Biochemist: How does a nanobody grip a surface that mixes greasy side chains with lysines and arginines? It has to cover the hydrophobic patches without leaving charges buried and unpaired.

Structural biologist: That is the problem at this site on the transcriptional coactivator p15 (PC4) C-terminal domain-containing protein from Desulfobacca acetoxidans. All structures and binding outcomes here are computer predictions, not measurements.

Biochemist: The target sequence is: MVKDHDIQVGEVVKSARQTLRFSLRIFKGTKFIDIRTFSPLTEGGEPKPTAKGVSVPPHLWPEFRKVLARVDKALCEQKWLDEEDLCGDEG

The starting nanobody is: QVQLQESGGGLVQAGGSLRLSCAASGQTSSTFAMGWFRQAPGKEREFVALIMFIPGGTYYADSVQGRFTISRDNAETTVYLQMNSLKPEDTAVYYCAALTDDEDNPDDFPIYWGQGTQVTVSS

Computed backbone of the complex, before any changes:
């Protein structure tokens, strides 16, 4: 029986109190990538998962990455971002 | 509005066990997690355990890991905290918490609290 598992991969800071956490999880035998807002439940407490997030099956991750690249391109075209490392790609 | 009712607290000798229960009622459809906090006299309320309903998962404070187990009754909105190998340091009022999703304020996660149940661990 596969044990539940939670490997924190990284975080993006959303605000003073909240982060967007990327994790590799196994829960009741199911593997998924979890991308989720974490927030303290009480003042000064350790951040805990909230309802705001998505779970991605691992087999969909390659396509997910391709769509993220299209988001990069769209952000540059709309001029919401102006970062050279995102918008300067010669590919 | 979520109402929470704790039960199962009491006096127990060190090394003993207790099982706390928390029944949720009212408007429970927005509840995505339930858990337990505790507060000893003169201290701030501290996290003990959390069970996420979706996508699932259990989380524990380091001080109780391996001794306490949070679980949920699949048929009802009731969660349990099985507390084993109790120590005098576990003495506190234990509060059940329900974490809810606020559709109108998506960055807010209102917490509903029970009235608390006293756990006393004598040496």
């Amino acid at each position: 029986m596969v044990k539940d598992h939670d490997i924190q991969v990284g975080e993006v800071v959303k605000s003073a109190r909240q982060t967007l956490r990327f994790s590799l999880r196994i829960f009741k035998g199911t593997k998924f990538i979890d991308i989720r807002t974490f927030s303290p439940l009480t003042e000064g407490g350790e951040p805990k998962p909230t309802a705001k997030g998505v779970s991605v099956p691992p087999h969909l991750w390659p396509e997910f990455r391709k769509v993220l690249a299209r988001v990069d391109k769209a952000l540059c075209e709309q001029k919401w971002l102006d970062e050279e490392d995102l918008c300067g790609d010669e590919g | 509005q979520v109402q929470l009712q704790e039960s199962g607290g009491g006096l127990v000798q060190a090394g003993g066990s207790l099982r706390l229960s928390c029944a949720a009622s009212g408007q429970t459809s927005s509840t995505f997690a339930m858990g337990w906090f505790r507060q000893a006299p003169g201290k701030e309320r501290e996290f003990v355990a959390l069970i996420m309903f979706i996508p699932g998962g259990t989380y524990y404070a380091d001080s109780v890991q391996g001794r306490f187990t949070i679980s949920r009754d699949n048929a009802e909105t009731t969660v349990y905290l099985q507390m084993n190998s109790l120590k005098p340091e576990d003495t506190a009022v234990y509060y059940c918490a329900a974490l809810t999703d606020d559709e109108d304020n998506p960055d807010d996660f209102p917490i509903y609290w029970g009235q608390g149940t006293q756990v006393t661990v004598s040496s």

Numbering runs sequentially along each chain, with no antibody scheme. The starting design is the current lead. Is the G56F/D107N candidate a tighter or a looser binder?

Structural biologist: Much looser, by prediction. In the lead, G56 in CDR2 and D107 in CDR3 make backbone hydrogen bonds to target R25 and Q18, respectively. The candidate has no reliable placement, and either replacement could be responsible.

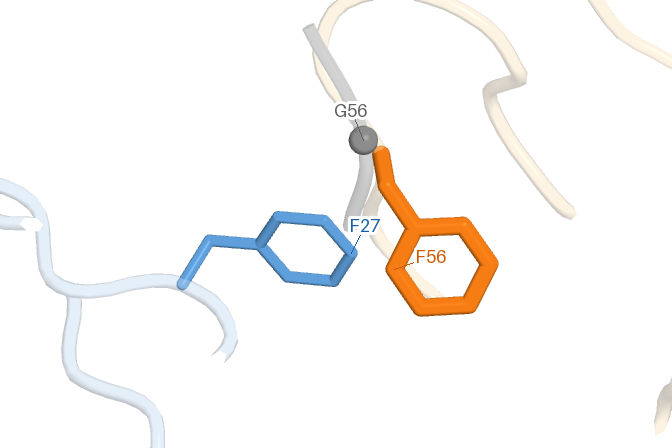
G56F near target F27, with the old side chain gray, the new one orange and target residues blue. Only one of the repeated predictions is pictured each time, with dashes for its possible hydrogen bonds; some don't hold up in repeat predictions, and the text doesn't count them.

Biochemist: Does F32S/Y59I bind more tightly than the current lead?

Structural biologist: No, it is predicted to bind far less tightly. Binder F32 in CDR1 rests against target T50 and A51, and Y59 in CDR2 against target P49. Removing both rings plausibly strips support from that loop, but the new complex is too uncertain to tell.

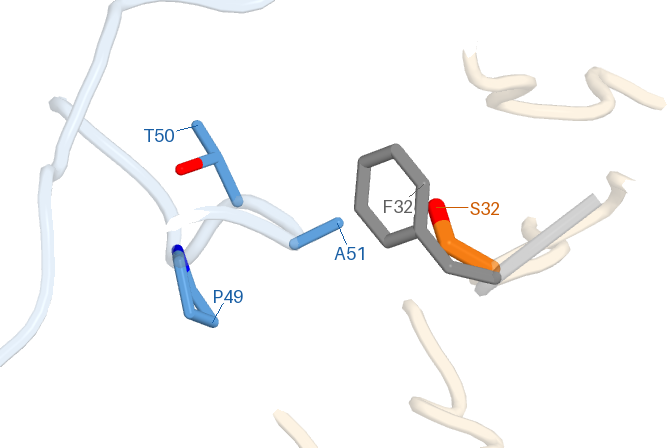
F32S laid onto the earlier design's pose, with target P49, T50 and A51.

Biochemist: What would you expect G56V/G57E/P106Y to do to binding?

Structural biologist: Probably weaken it greatly. Besides G56's bond to target R25, the lead has G57 grazing target R25 and F27, and CDR3's P106 grazing target K52. No dependable pose emerges. Replacing adjacent glycines may strain CDR2, though P106Y could also contribute.

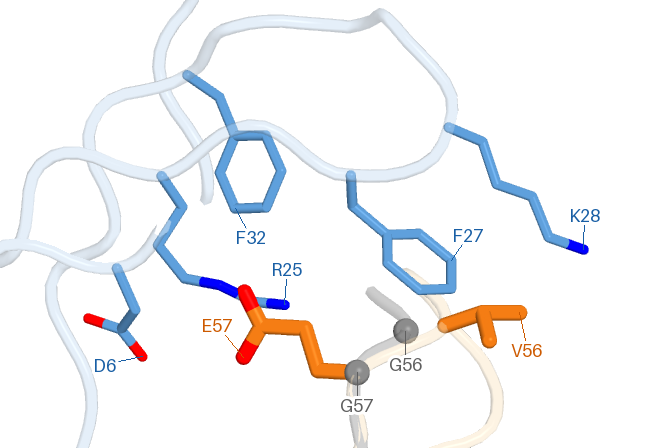
G56V and G57E laid onto the earlier design's pose, with target D6, R25, F27, K28 and F32.

Biochemist: Before I order T58Y, does it hurt binding?

Structural biologist: Yes, predicted binding suffers. T58 in CDR2 has no lasting contact with the target, and the tyrosine candidate cannot be placed with confidence, so contacts offer no explanation.

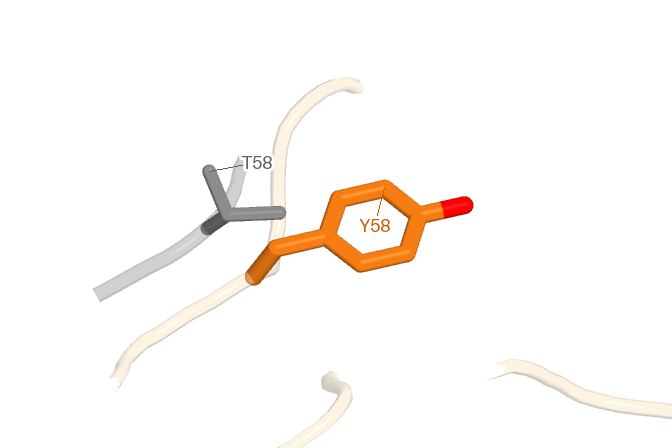
T58Y, with no target residue close enough to be drawn.

Biochemist: Does F32Y/M52L undermine what the current lead does well?

Structural biologist: No, it is predicted to build on it, and becomes the current lead. Binder Y32 still lies against target T50 and A51, and L52 in CDR2 takes over methionine's contact with target P49. Tyrosine keeps the ring and leucine is less flexible than methionine, but the partners are unchanged and neither replacement can take the credit alone.

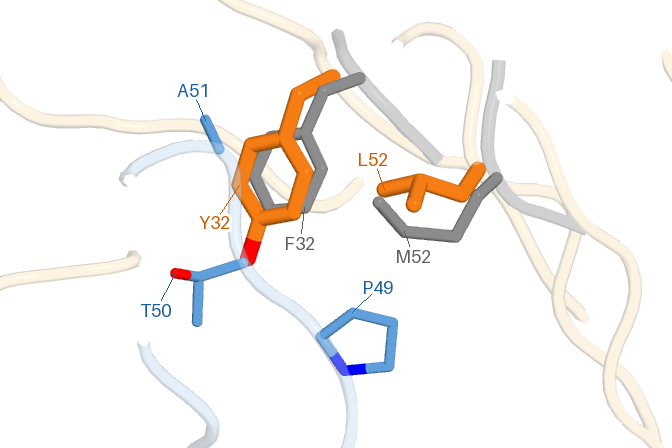
F32Y and M52L with target P49, T50 and A51.

Biochemist: Is D107L tighter or looser than this lead?

Structural biologist: Looser, in the model. The backbone hydrogen bond to target Q18 survives, so the loss presumably comes from the side chain. An aspartate may suit this lysine-rich surface better than a leucine does.

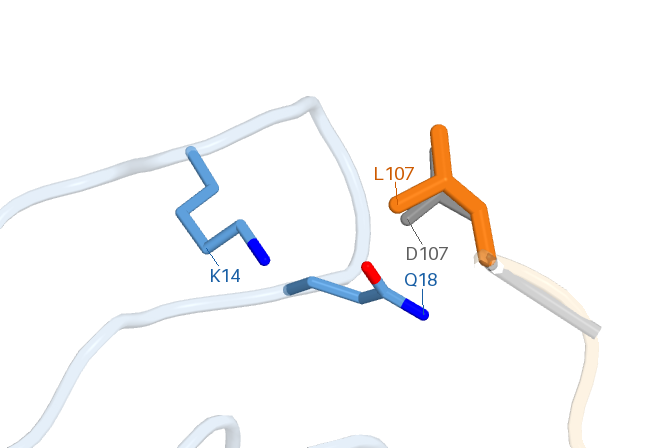
D107L with target K14 and Q18.

Biochemist: Does L50F bind more tightly?

Structural biologist: Yes, more tightly by prediction, so it is carried forward. In the current lead, L50 in CDR2 only brushes target L41, K48 and P49. Phenylalanine sits firmly against them, and framework F47 now reaches target L41 too. The broad ring seems to fill space among the leucine, the proline and the lysine's hydrocarbon stem.

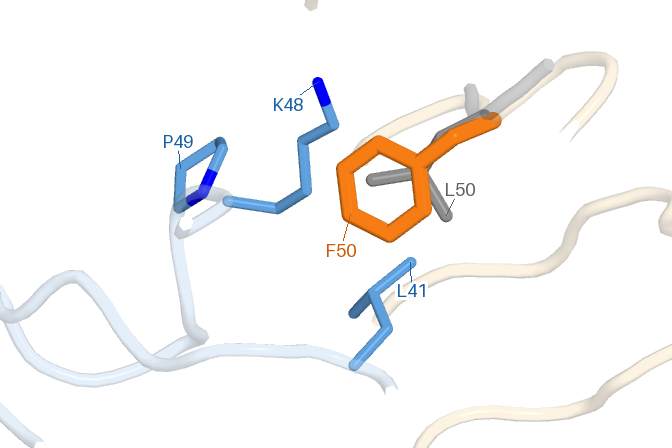
L50F with target L41, K48 and P49.

Biochemist: What do you expect from I54D/T58Y/D108G?

Structural biologist: Probably stronger binding, and all three replacements join the current lead. Binder Y58 leans on target F27, which threonine only skimmed. Position 54 in CDR2 stays at the fringe of target R36, and 108 in CDR3 makes no persistent contact either way. The aromatic pairing is appealing, but T58Y alone lowered predicted binding in the starting design, so any benefit may depend on the other changes.

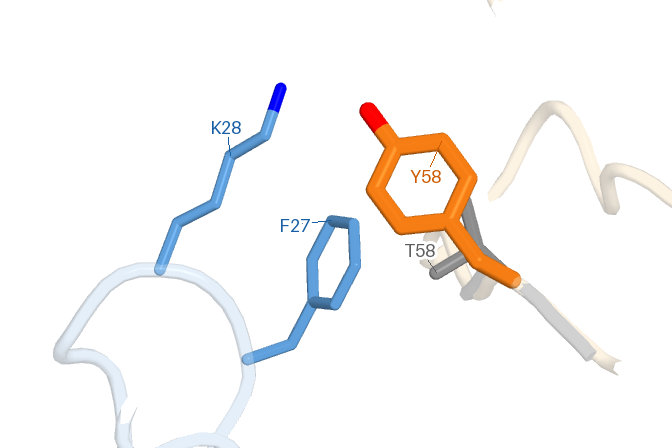
T58Y with target F27 and K28.

Biochemist: Would F50L/Y58T/F109D hurt binding?

Structural biologist: Yes, badly, according to the prediction. Binder L50 holds only target P49, and T58 hardly reaches target F27. In CDR3, F109 lay against target T50 and K52, whereas aspartate engages neither, despite its complementary charge to lysine. The binder's D107 bond to target Q18 and I111 contact with target L41 also go, while P55 gains target S55. Losing these rings together appears to loosen both CDRs.

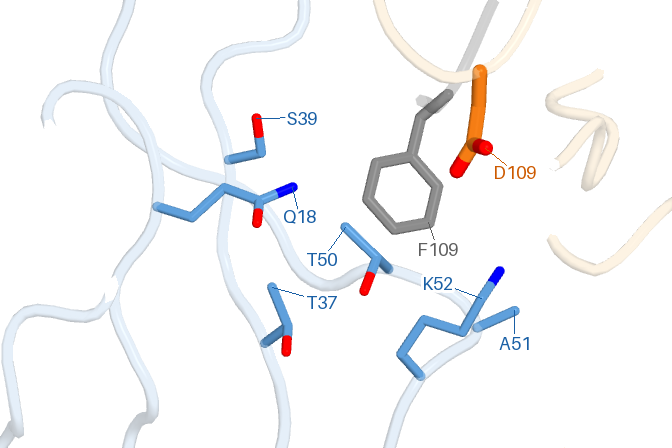
F109D with target Q18, T37, S39, T50, A51 and K52.

Biochemist: Does G56S undermine the current lead?

Structural biologist: Yes, severely, in the prediction. Glycine bonds to target R25 through its backbone, and with serine there is no trustworthy pose. Since even this small side chain is costly, the loop may need a backbone shape that only glycine adopts easily.

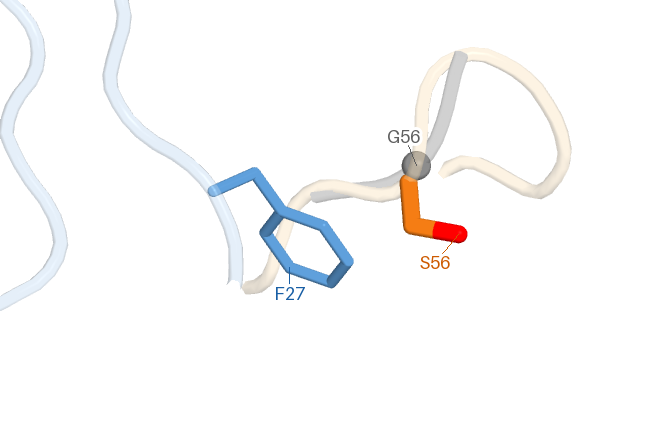
G56S near target F27.

Biochemist: Is Y32G/D101S/I111L tighter or looser?

Structural biologist: It is predicted to be looser. Binder G32 merely grazes target A51, S101 in CDR3 gives up aspartate's salt bridge to target K52, and L111 slips off target L41. The pose shifts: binder F47 and L99 leave target L41, and F50 leaves target K48. Binder L52, L99 and F109 pick up target R36, T50 and L41, respectively, apparently without making up the loss.

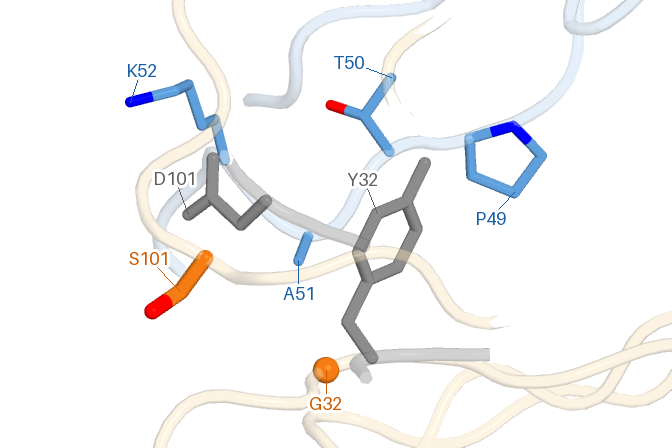
Y32G and D101S with target P49, T50, A51 and K52.

Biochemist: Does L99V bind more tightly than the current lead?

Structural biologist: Yes, the model has it tighter, and it becomes the current lead. Both residues at this CDR3 position touch target L41, so the contacts don't explain the gain. The shorter, beta-branched valine may fit more comfortably or steady the base of the loop.

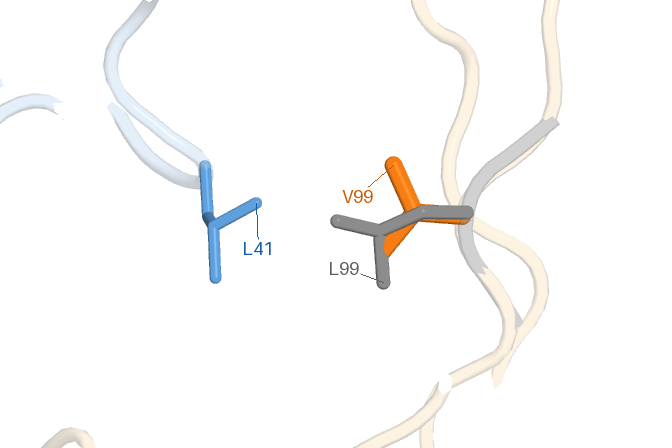
L99V with target L41.

Biochemist: What should G56W do to binding?

Structural biologist: Probably weaken it sharply. Tryptophan keeps the backbone bond to target R25 and even adds contact with target F27. Added contact is thus no guarantee of a gain. As with serine, I suspect the cost lies in the loop's conformation.

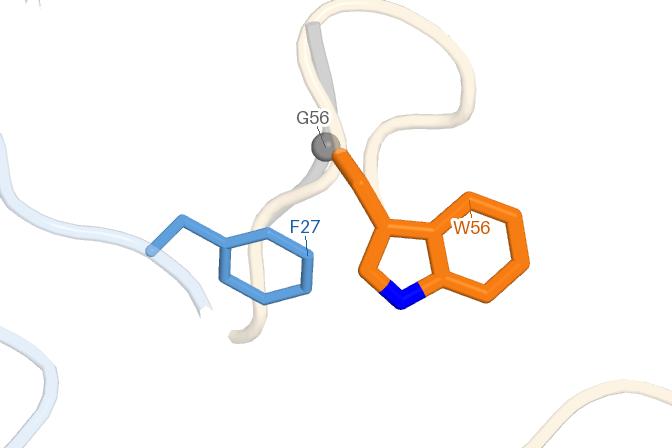
G56W with target F27.

Biochemist: Before F50I goes on the order sheet, does it hurt?

Structural biologist: Yes, predicted binding falls steeply. Isoleucine keeps target L41 but loses target K48 and P49. Together with the leucine result, that suggests this position needs the reach and flat face of a ring as well as hydrophobicity.

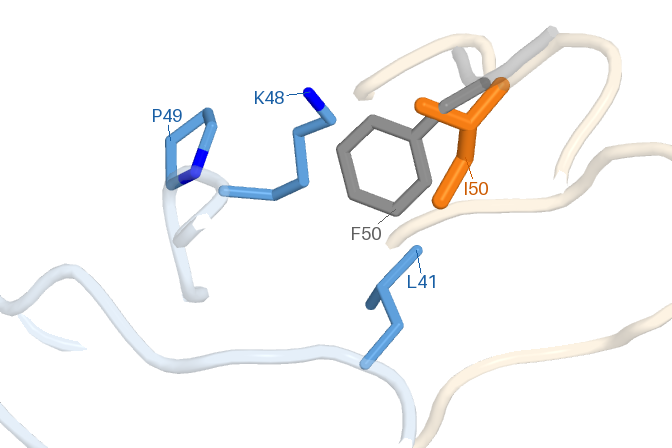
F50I with target L41, K48 and P49.

Biochemist: Does P55N undermine the current lead?

Structural biologist: Yes, the predicted loss is large. P55 in CDR2 nestles against target F32 and R36, while the asparagine candidate finds no convincing pose. Proline probably supplies both a nonpolar surface and a rigid backbone next to G56.

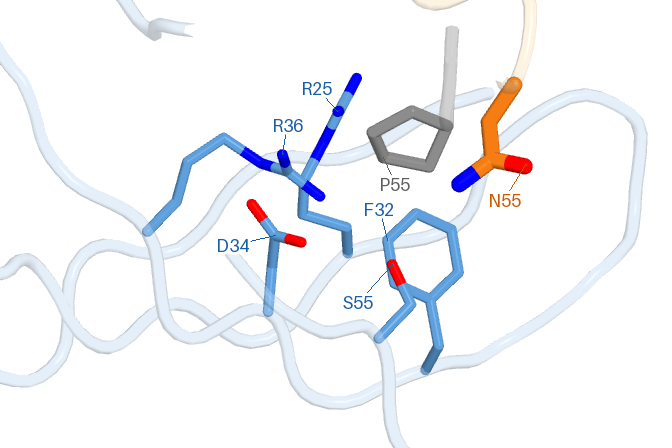
P55N with target R25, F32, D34, R36 and S55.

Biochemist: Is Y32F/Y58S/Y59F tighter or looser?

Structural biologist: Far looser, as modelled. Binder F32 and F59 keep the tyrosines' contacts with target T50, A51 and P49. In the lead, Y58 lies against target F27 and K28 and hydrogen-bonds to K28. Serine loses all of that, and binder F47 leaves target L41. Y58S is the natural suspect, but the missing hydroxyls at 32 and 59 may matter too.

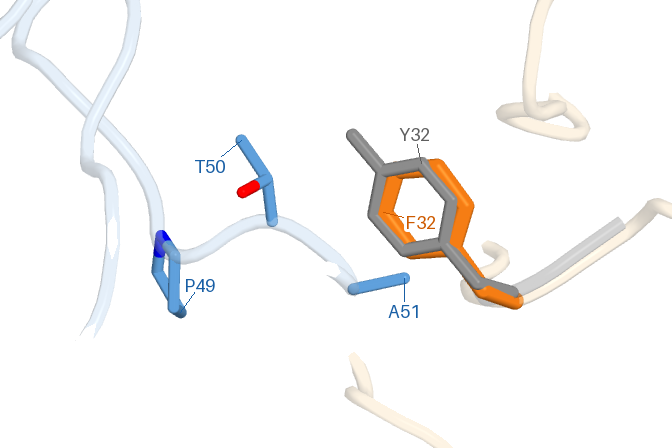
Y32F with target P49, T50 and A51.

Biochemist: Which design comes out best overall?

Structural biologist: The one carrying F32Y/L50F/M52L/I54D/T58Y/L99V/D108G. It is predicted to bind far better than the start, with a confidently modelled interface.

Its sequence is: QVQLQESGGGLVQAGGSLRLSCAASGQTSSTYAMGWFRQAPGKEREFVAFILFDPGGYYYADSVQGRFTISRDNAETTVYLQMNSLKPEDTAVYYCAAVTDDEDNPDGFPIYWGQGTQVTVSS

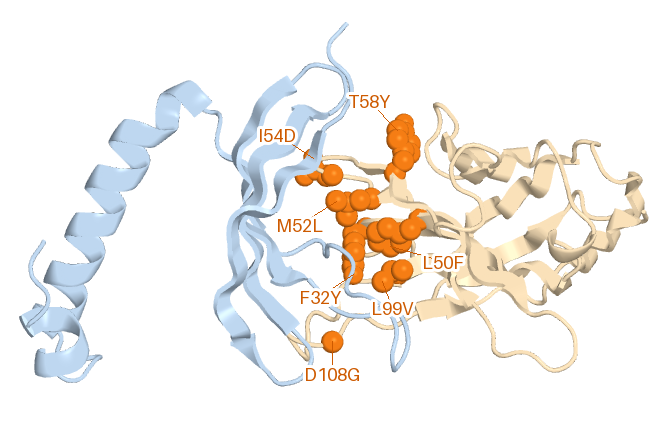
The whole final complex, with the target pale blue, the binder pale orange and side chains that differ from the start as orange spheres.

Biochemist: So what does this target want from a binder?

Structural biologist: The predictions favor hydrophobic and aromatic cover over the target loop from L41 to K52. Binder F50 spans target L41, K48 and P49, and valine is preferred to leucine at 99. Binder F37, F47, I111 and W113 complete the cover around target L41 and T42. Binder L52 and Y59 meet target P49, and the rings of Y32 and F109 meet target T50, though those positions were only changed in combination.

Along the target's strands, they favor binder P55 against target F32 and R36, and G56 bonding to target R25. Binder Y58 suits target F27 and K28, at least with the final design's other replacements. The polar links to keep are binder D101 to target K52 and D107 to target Q18.

They disfavor any of the side chains tried at 56, asparagine at 55, leucine or isoleucine at 50, leucine at 107, and combinations that strip rings from the interface.